# Antibody substitutions against a putative quinol monooxygenase

An arginine on one of the target's helices sits at the meeting point of the antibody's two variable domains, with residues from both gathered around it. The target is a putative quinol monooxygenase from Propionivibrio sp., and the binder is an Fv. Every structure and every effect on binding described here comes from a computer prediction, not a measurement.

Target sequence: MYVVTVHFQVKPEHVADFQAAMLINARSSVEKEPGCRRFDVTVDEKDPAHFFLFEVYDDEAAFQKHMTMDHFATVNRVIEPFILDKRFAMFHMVS

Starting Fv: VH: EVQLQQSGPELVQPGASVKISCKTSGYTFTDYLIHWVKQSHGKSLEWIGGIDPGDDYTSYKQSFKDKATLTVDKSSSTAYMELNSLTSEDSAVYYCATNMLLYWGQGTLVTVSA VL: DILLTQSPAILSVSPGERVSFSCRASQSVGIALHWFQQRINGSPRLLIEYVRKLESGIPSRFSGSGSGTDFTLTINSVESEDIADYYCQQNQGRPYTFGSGTKLEIK

Backbone model:
Amino acid sequence: MYVVTVHFQVKPEHVADFQAAMLINARSSVEKEPGCRRFDVTVDEKDPAHFFLFEVYDDEAAFQKHMTMDHFATVNRVIEPFILDKRFAMFHMVS
Amino acid sequence: EVQLQQSGPELVQPGASVKISCKTSGYTFTDYLIHWVKQSHGKSLEWIGGIDPGDDYTSYKQSFKDKATLTVDKSSSTAYMELNSLTSEDSAVYYCATNMLLYWGQGTLVTVSA
Amino acid sequence: DILLTQSPAILSVSPGERVSFSCRASQSVGIALHWFQQRINGSPRLLIEYVRKLESGIPSRFSGSGSGTDFTLTINSVESEDIADYYCQQNQGRPYTFGSGTKLEIK
Repeated sequence: MYVVTVHFQVKPEHVADFQAAMLINARSSVEKEPGCRRFDVTVDEKDPAHFFLFEVYDDEAAFQKHMTMDHFATVNRVIEPFILDKRFAMFHMVS
Repeated sequence: EVQLQQSGPELVQPGASVKISCKTSGYTFTDYLIHWVKQSHGKSLEWIGGIDPGDDYTSYKQSFKDKATLTVDKSSSTAYMELNSLTSEDSAVYYCATNMLLYWGQGTLVTVSA
Repeated sequence: DILLTQSPAILSVSPGERVSFSCRASQSVGIALHWFQQRINGSPRLLIEYVRKLESGIPSRFSGSGSGTDFTLTINSVESEDIADYYCQQNQGRPYTFGSGTKLEIK
């Protein structure tokens, strides 16, 4: 399986806005994409403005399809004013 | 229809300042960042910085922190970039863009006479 | 700052040929890599966001691929309207940066 992680540093005054937008994206990804197995939205226990996303796809092709979805495009444009930083990383699951 | 209309060309002397405007229409002004981009003749594009019109939060590329000042006027849905202490190296076309660089202004040519 | 290096600087091809534009990042940008077209006297135009998502109104002859540090923009059959400069751009980290550009010429 193919794993994608994302770290977001969010403006403190926009944490609720970011969370709401990202939860819509997470739900849409799992519901509309057969190849999206998991989409977890987590917040750092020590920094309420730091979010960590853990996404699991069947394979890289399933993630490539995710990147073409309308909900992917929508969330990234909506959150741009809310975020201070973002960092993507990709992994192959070994378990 | 989203539009970003920039102010006209500027011919200025070294040491002067210039203020470029970017008037927006066709969307809610506070929904997206306004980005500013420099393009020197025959060279690549260079991100200067961005401003959030909703809270005036700004970020700058380090090399522009003492050169550029980004502001907005919410009542007129207009963003501004002021460039100070101009030299010939500041001669370029300057663009504003919004919505993760989806919509661009037409560019403003700044020429600093040597 | 993340340096984006594009090669070659100039591509000269005949209409109908397949062409590829290379962009290499000095460090990983994940999937936060985007492609722009700029015609002579025009503003930059977003073609592809997040490596491979075509923007609305962009012809399907354009495609993107890659991840991490190595990315490619491809035109599978070049048309005369494709004469332009092409730039990659990253927004994983600030400052946002653009590649050096590749000029496409049609013979």

Numbering is sequential along each chain. Binder residues are labelled VH or VL, and unlabelled residues belong to the target. The arginine is R77, and its helical face continues through E80 and P81, beside a strand running from L84 to M90. Each round is compared with the parent, the best design up to that point.

## Round 1: H to N at VH position 35

VH H35, in CDR-H1, hydrogen bonds to E80. What asparagine does, basically, is cut predicted binding sharply. The model cannot place the variant reliably. Asparagine can also donate hydrogen bonds, but it is shorter and may fail to reach the carboxylate.

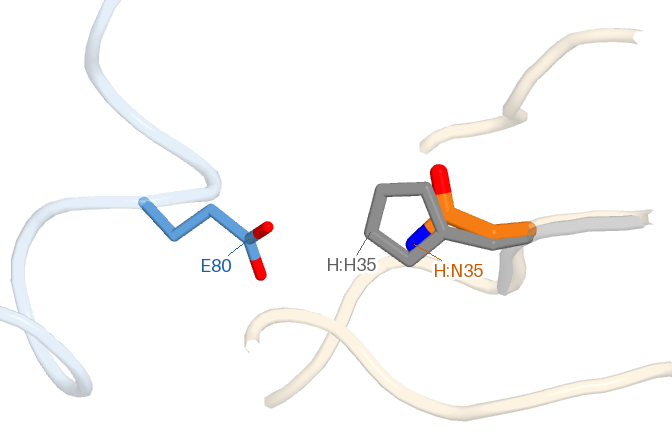
H to N at VH position 35 near E80, overlaid on the parent's pose, with the old side chain gray, the new one orange and target residues blue. These views use one predicted model apiece and draw its polar contacts as dashes; the discussion ignores those that don't recur across predictions.

## Round 2: D to F at VH position 52

VH D52, in CDR-H2, forms a salt bridge with K11. The phenylalanine variant shows much poorer predicted binding. A wholly nonpolar ring might be awkward beside this charged loop, but with no dependable pose, the cause remains open.

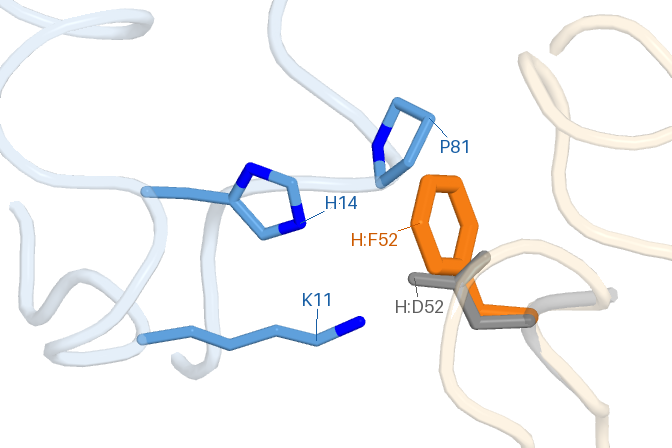
D to F at VH position 52, overlaid on the parent's pose, with K11, H14 and P81.

## Round 3: Y to D at VL position 50 and R to T at VL position 52

Both residues are in CDR-L2. VL Y50 lies against F72, N76 and F88 and hydrogen bonds to K86. VL R52 hydrogen bonds to Q64 and rests against Q64 and M67.

In the presence of this pair, predicted binding appears greatly diminished. No trustworthy pose emerges. Shrinking both side chains probably leaves a largely hydrophobic surface uncovered, though their effects cannot be separated.

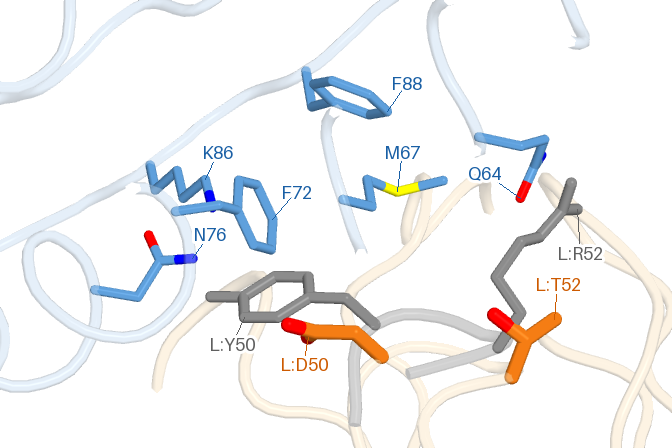
Y to D at VL position 50 and R to T at VL position 52, with Q64, M67, F72, N76, K86 and F88.

## Round 4: R to L at VL position 52

Here VL R52, with its hydrogen bond to Q64 and contact with M67, changes alone. Leucine leaves the Fv a much stronger predicted binder and is carried forward.

VL L52 gives up the hydrogen bond but still touches Q64 and M67. The useful part of the arginine was probably its hydrocarbon stem. Leucine offers similar packing without holding a charge against methionine.

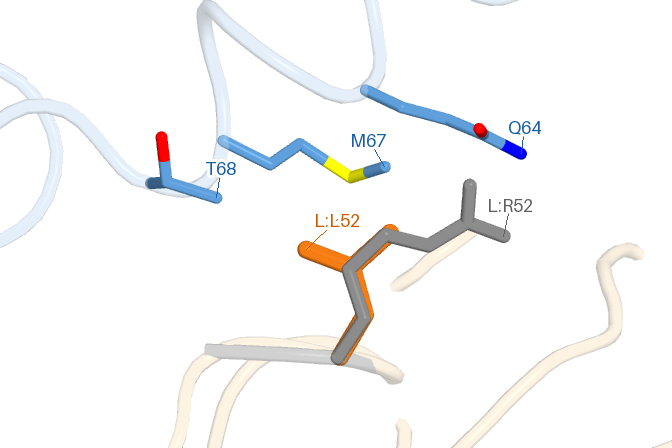
R to L at VL position 52, with Q64, M67 and T68.

## Round 5: N to Y at VL position 91

VL N91, in CDR-L3, hydrogen bonds to K86 through both backbone and side chain. Tyrosine reduces predicted binding severely, and the parent stays.

The ring touches and hydrogen bonds to E80 instead, and VL R94 gains a bond to the L84 backbone. However, VL Y50 loses F88, and VL Q92 loses R87 and its bond to the F88 backbone. The extra bulk seems to loosen the hold on the strand.

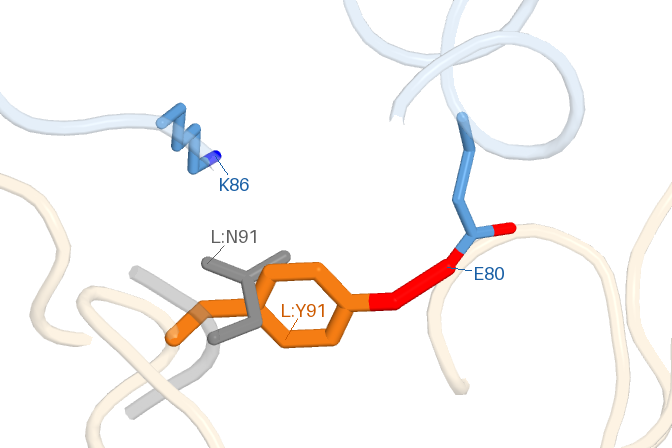
N to Y at VL position 91, with E80 and K86.

## Round 6: G to L at VL position 93

VL G93, also in CDR-L3, only grazes D85. The leucine variant shows far poorer computed binding.

Leucine reaches R87, but the VL N91 backbone bond to K86, the VL Y96 bond to E80 and the VL K53 contact with T68 disappear. Glycine may permit a loop shape or close approach that a side chain prevents.

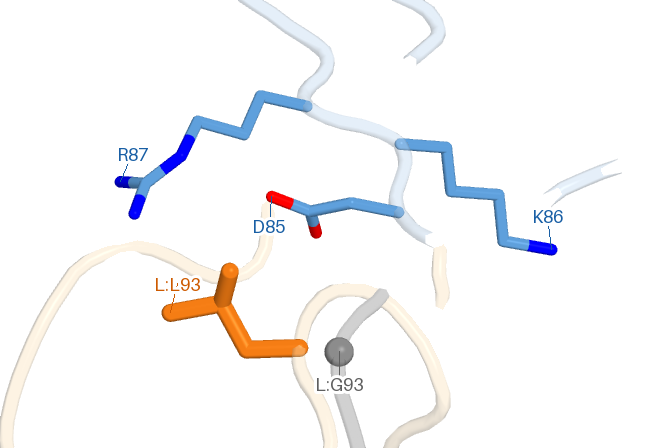
G to L at VL position 93, with D85, K86 and R87.

## Round 7: Y to E at VH position 57 and A to L at VL position 32

VH Y57, in CDR-H2, lies against K11 and L84, while VL A32, in CDR-L1, touches F88. With both substitutions present, modelled binding appears much diminished.

VH E57 forms a salt bridge with K11 but comes close to the like charge of E13. VL L32 contacts K86 and F88, while VL Y50 loses both and VL I31 loses F72. Repulsion, crowding or both could be responsible.

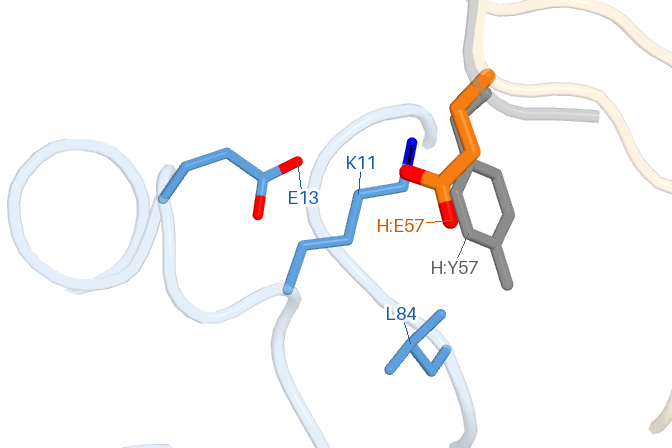
Y to E at VH position 57, with K11, E13 and L84.

## Round 8: D to Y at VH position 52

The parent still has VH D52 paired with K11. Tyrosine leaves the Fv a stronger predicted binder and joins the leucine in the new parent.

The ring settles against P81, and VH D55 gains a hydrogen bond to H14. VH Y57 loses L84, and VL Q92 loses its bond to the F88 backbone. Aromatic packing on proline plausibly outweighs the lost salt bridge. The hydroxyl may suit these polar surroundings, but the contacts do not explain why phenylalanine fares so differently.

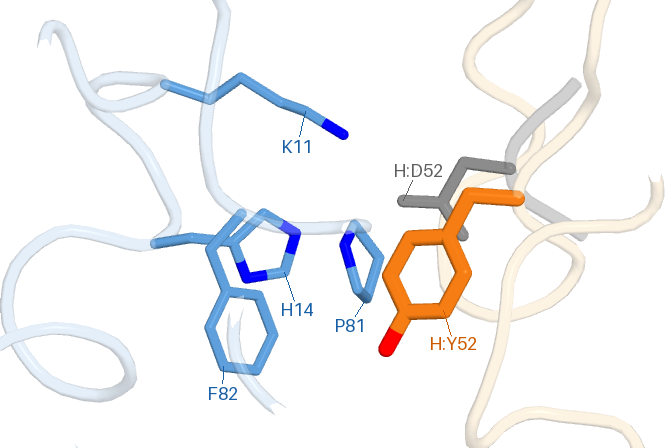
D to Y at VH position 52, with K11, H14, P81 and F82.

## Round 9: E to I at VL position 55

VL E55, in CDR-L2, forms a salt bridge with R77. What isoleucine does, basically, is leave predicted binding as it was, so the parent keeps glutamate.

Isoleucine only brushes R77, while VL K53 trades its A73 contact for a salt bridge with D70. That gain may compensate, or the bridge from VL E49 may be enough for R77.

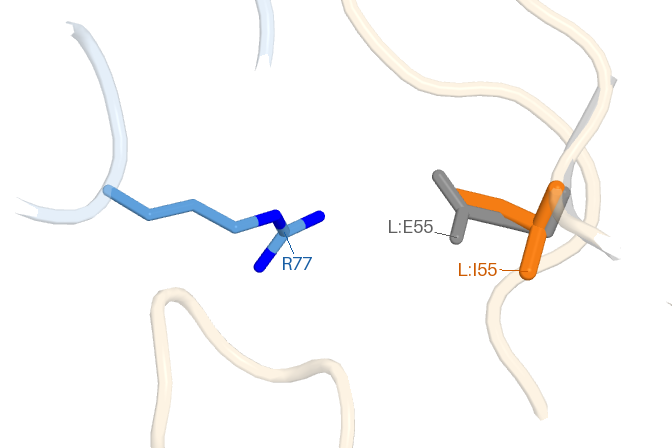
E to I at VL position 55, with R77.

## Round 10: Q to E at VL position 92

VL Q92, in CDR-L3, rests against R87 and makes a backbone-to-backbone hydrogen bond with K86. The glutamate variant shows poorer predicted binding.

VL E92 still touches R87 and bonds to the F88 backbone, but forms no salt bridge. Other contacts rearrange, with VL N91 losing its bond to K86 and VL Y50 losing F88. The charge apparently disturbs the fit without finding a partner.

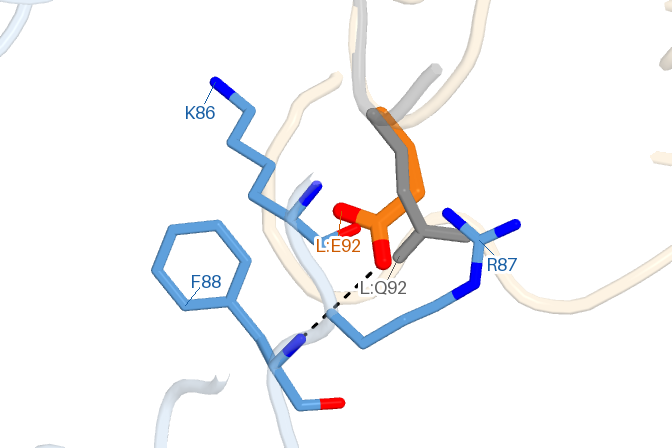
Q to E at VL position 92, with K86, R87 and F88.

## Round 11: Y to I at VL position 50

VL Y50 spans helix and strand, touching F72, N76 and F88 and bonding to K86. In the presence of isoleucine, predicted binding appears greatly diminished.

Isoleucine contacts M67, F72 and N76, all on the helical side. VL N91 and VL Q92 also lose their bonds to K86. Hydrophobicity alone seems insufficient without tyrosine's reach and hydroxyl.

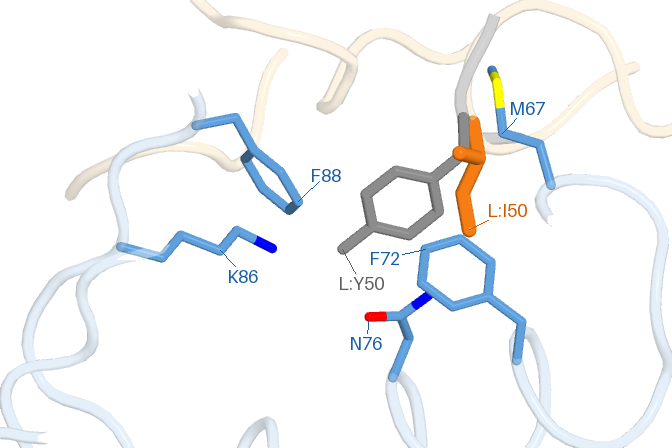
Y to I at VL position 50, with M67, F72, N76, K86 and F88.

## Round 12: Y to A at VL position 50

This substitution trims the same tyrosine, between F72 and F88, to a methyl group. Alanine leaves the Fv a far weaker predicted binder.

Of the original contacts, only F72 remains. VL R94 gains a bond to the E80 backbone, but VL N91 and VL Q92 again release K86. The tyrosine probably helps position this lysine for CDR-L3.

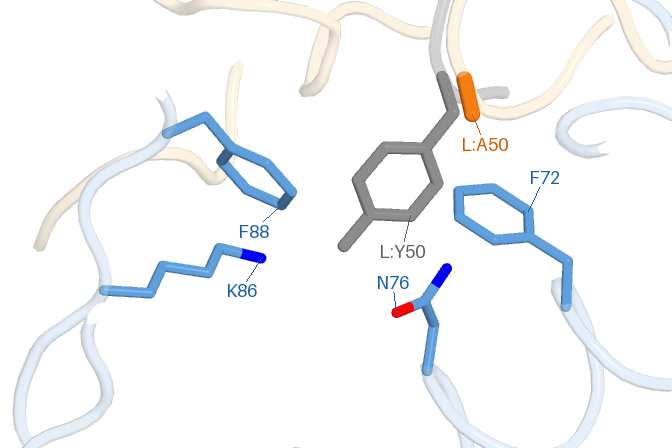
Y to A at VL position 50, with F72, N76, K86 and F88.

## Round 13: Y to E at VH position 32

VH Y32, in CDR-H1, lies against R77. The basic effect of glutamate is to reduce predicted binding.

Despite its complementary charge, VH E32 makes no lasting target contact, although VH Y57 regains L84. A broad ring probably suits this side of the arginine better than a flexible acid that can turn toward water.

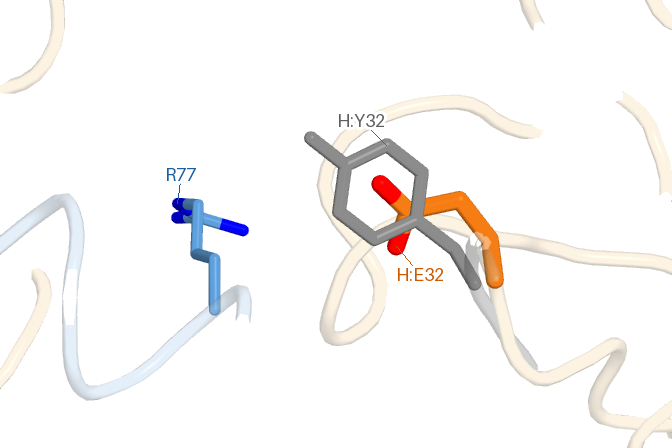
Y to E at VH position 32, with R77.

## Round 14: Y to V at VL position 50

Valine replaces the ring that contacts F72, N76, K86 and F88. This variant shows much poorer modelled binding.

The Fv shifts on the target, VL V50 has no persistent partner, and VL K53 loses A73. A short, branched side chain seems unable to anchor the original arrangement.

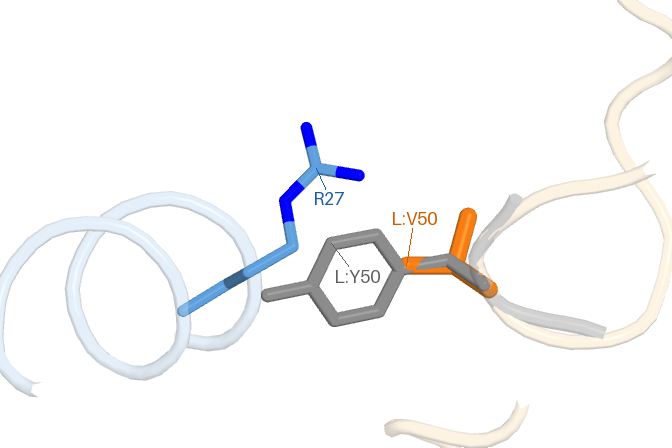
Y to V at VL position 50, with the parent overlaid on the variant's pose and R27 drawn.

## Round 15: Y to E at VL position 50

Glutamate puts a negative charge where VL Y50 meets F72, N76 and F88 and bonds to K86. In its presence, predicted binding appears severely diminished.

The model finds no convincing placement. Pairing with K86 is conceivable, but probably cannot repay the cost of losing the ring and burying a carboxylate between phenylalanines.

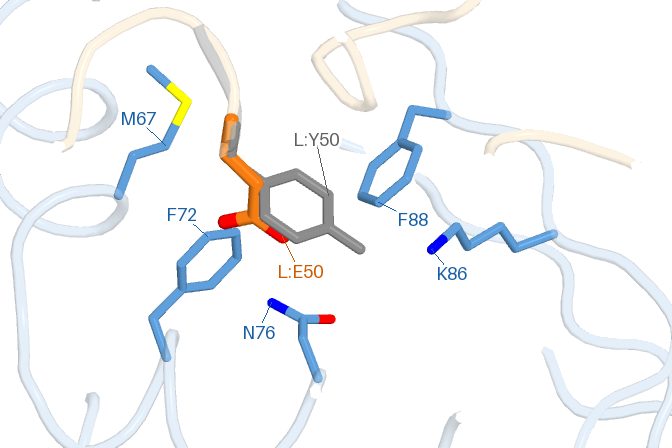
Y to E at VL position 50, overlaid on the parent's pose, with M67, F72, N76, K86 and F88.

## Round 16: E to P at VL position 49

VL E49, a framework residue just before CDR-L2, forms a salt bridge with R77. Proline leaves the Fv a much weaker predicted binder.

It hardly reaches R77, and new contacts from VL Y50 to N76 and VH Y57 to L84 do not compensate. This bridge may matter more than that of VL E55, although proline could also distort the backbone.

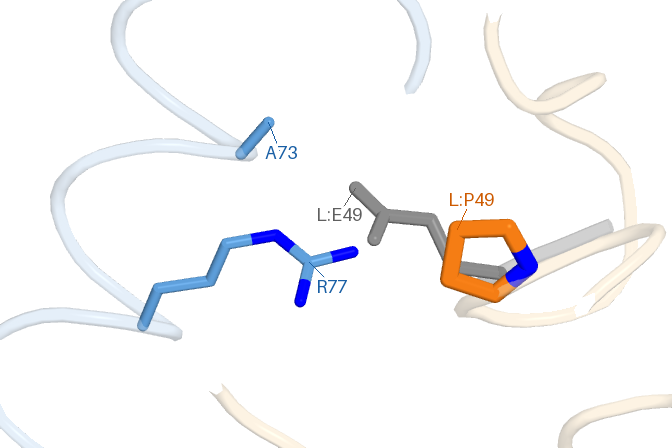
E to P at VL position 49, with A73 and R77.

## Round 17: K to R at VL position 53 and R to I at VL position 94

VL K53, in CDR-L2, touches T68 and A73 and bonds to the T68 backbone. VL R94, in CDR-L3, bonds to the I83 backbone. What the pair does, basically, is boost predicted binding, and both are carried forward.

VL R53 keeps the packing, hydrogen bonds to the backbone of M67, T68 and M69, and forms a salt bridge with D70. VL I94 only skims L84. Elsewhere, VL Y50 bonds to N76 and VH Y57 regains L84. Arginine's spread of donors suits the carbonyls exposed at a helix end, but neither substitution is tested alone, so the credit cannot be assigned.

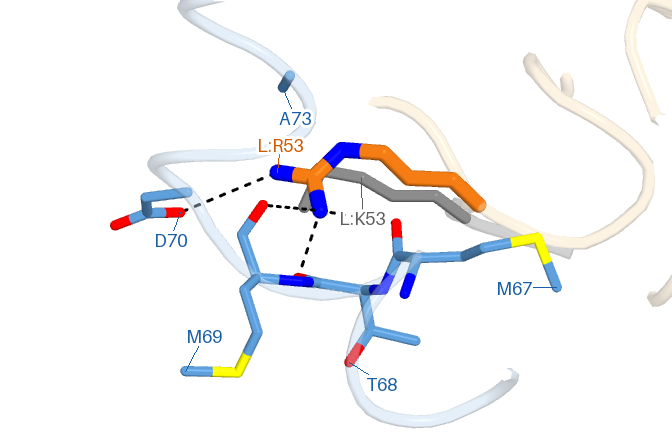
K to R at VL position 53, with M67, T68, M69, D70 and A73.

## Round 18: L to I at VH position 33 and R to L at VL position 53

VH L33, in CDR-H1, rests against E80 and P81, while VL R53 engages M67 through D70 and A73. The double variant shows far poorer predicted binding and is not kept.

VH I33 retains its contacts, but VL L53 makes only glancing contact with M67 and T68. VH Y52 also loses F82, and VL Y50 loses F88. The missing polar network is a plausible cause, though the isoleucine may contribute.

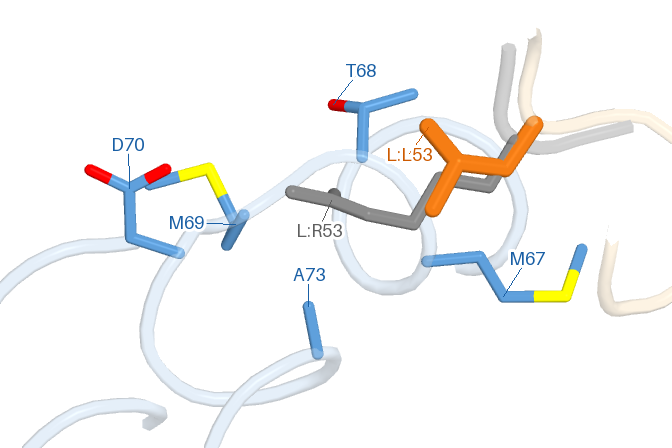
R to L at VL position 53, with M67, T68, M69, D70 and A73.

## The resulting design

The best design comes from round 17. It carries D to Y at VH position 52, R to L at VL position 52, K to R at VL position 53 and R to I at VL position 94. Its interface is confidently modelled, and its predicted binding is far better than that of the starting Fv.

Final Fv: VH: EVQLQQSGPELVQPGASVKISCKTSGYTFTDYLIHWVKQSHGKSLEWIGGIYPGDDYTSYKQSFKDKATLTVDKSSSTAYMELNSLTSEDSAVYYCATNMLLYWGQGTLVTVSA VL: DILLTQSPAILSVSPGERVSFSCRASQSVGIALHWFQQRINGSPRLLIEYVLRLESGIPSRFSGSGSGTDFTLTINSVESEDIADYYCQQNQGIPYTFGSGTKLEIK

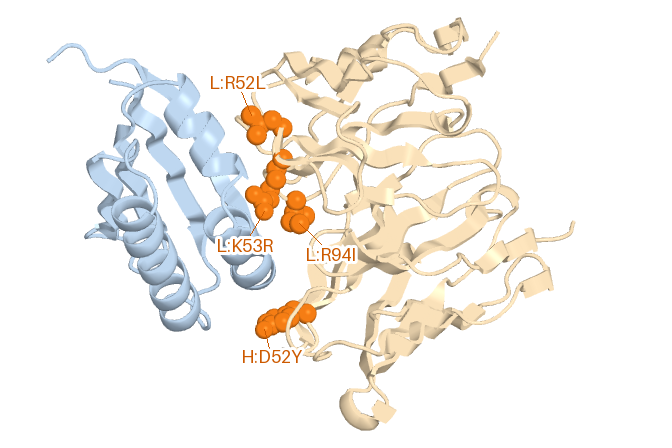
The final complex, with the target pale blue, the binder pale orange and side chains that differ from the start as orange spheres.

## What the target wants

Between helix and strand, the predictions favor tyrosine at VL position 50, covering F72 and F88 and bonding to K86. Every replacement tried is predicted to bind much worse. Nearby, they favor leucine at VL position 52 against Q64 and M67. Arginine at VL position 53 suits the helix end and D70, though the evidence comes from paired substitutions.

Around R77, the predictions favor a ring at VH position 32 and glutamate over proline at VL position 49, while the acid at VL position 55 looks dispensable. They favor histidine at VH position 35 for E80, and tyrosine at VH position 52 against P81 and F82. VL I31 and VH N99, M100 and L102 also line the interface but remain untested.

Along the strand, the predictions favor a compact, neutral CDR-L3 stretch of VL N91, Q92 and G93. They argue against adding bulk there, against placing acids merely because a lysine or arginine is near, and against new contacts that come at the expense of those with K86 and F88.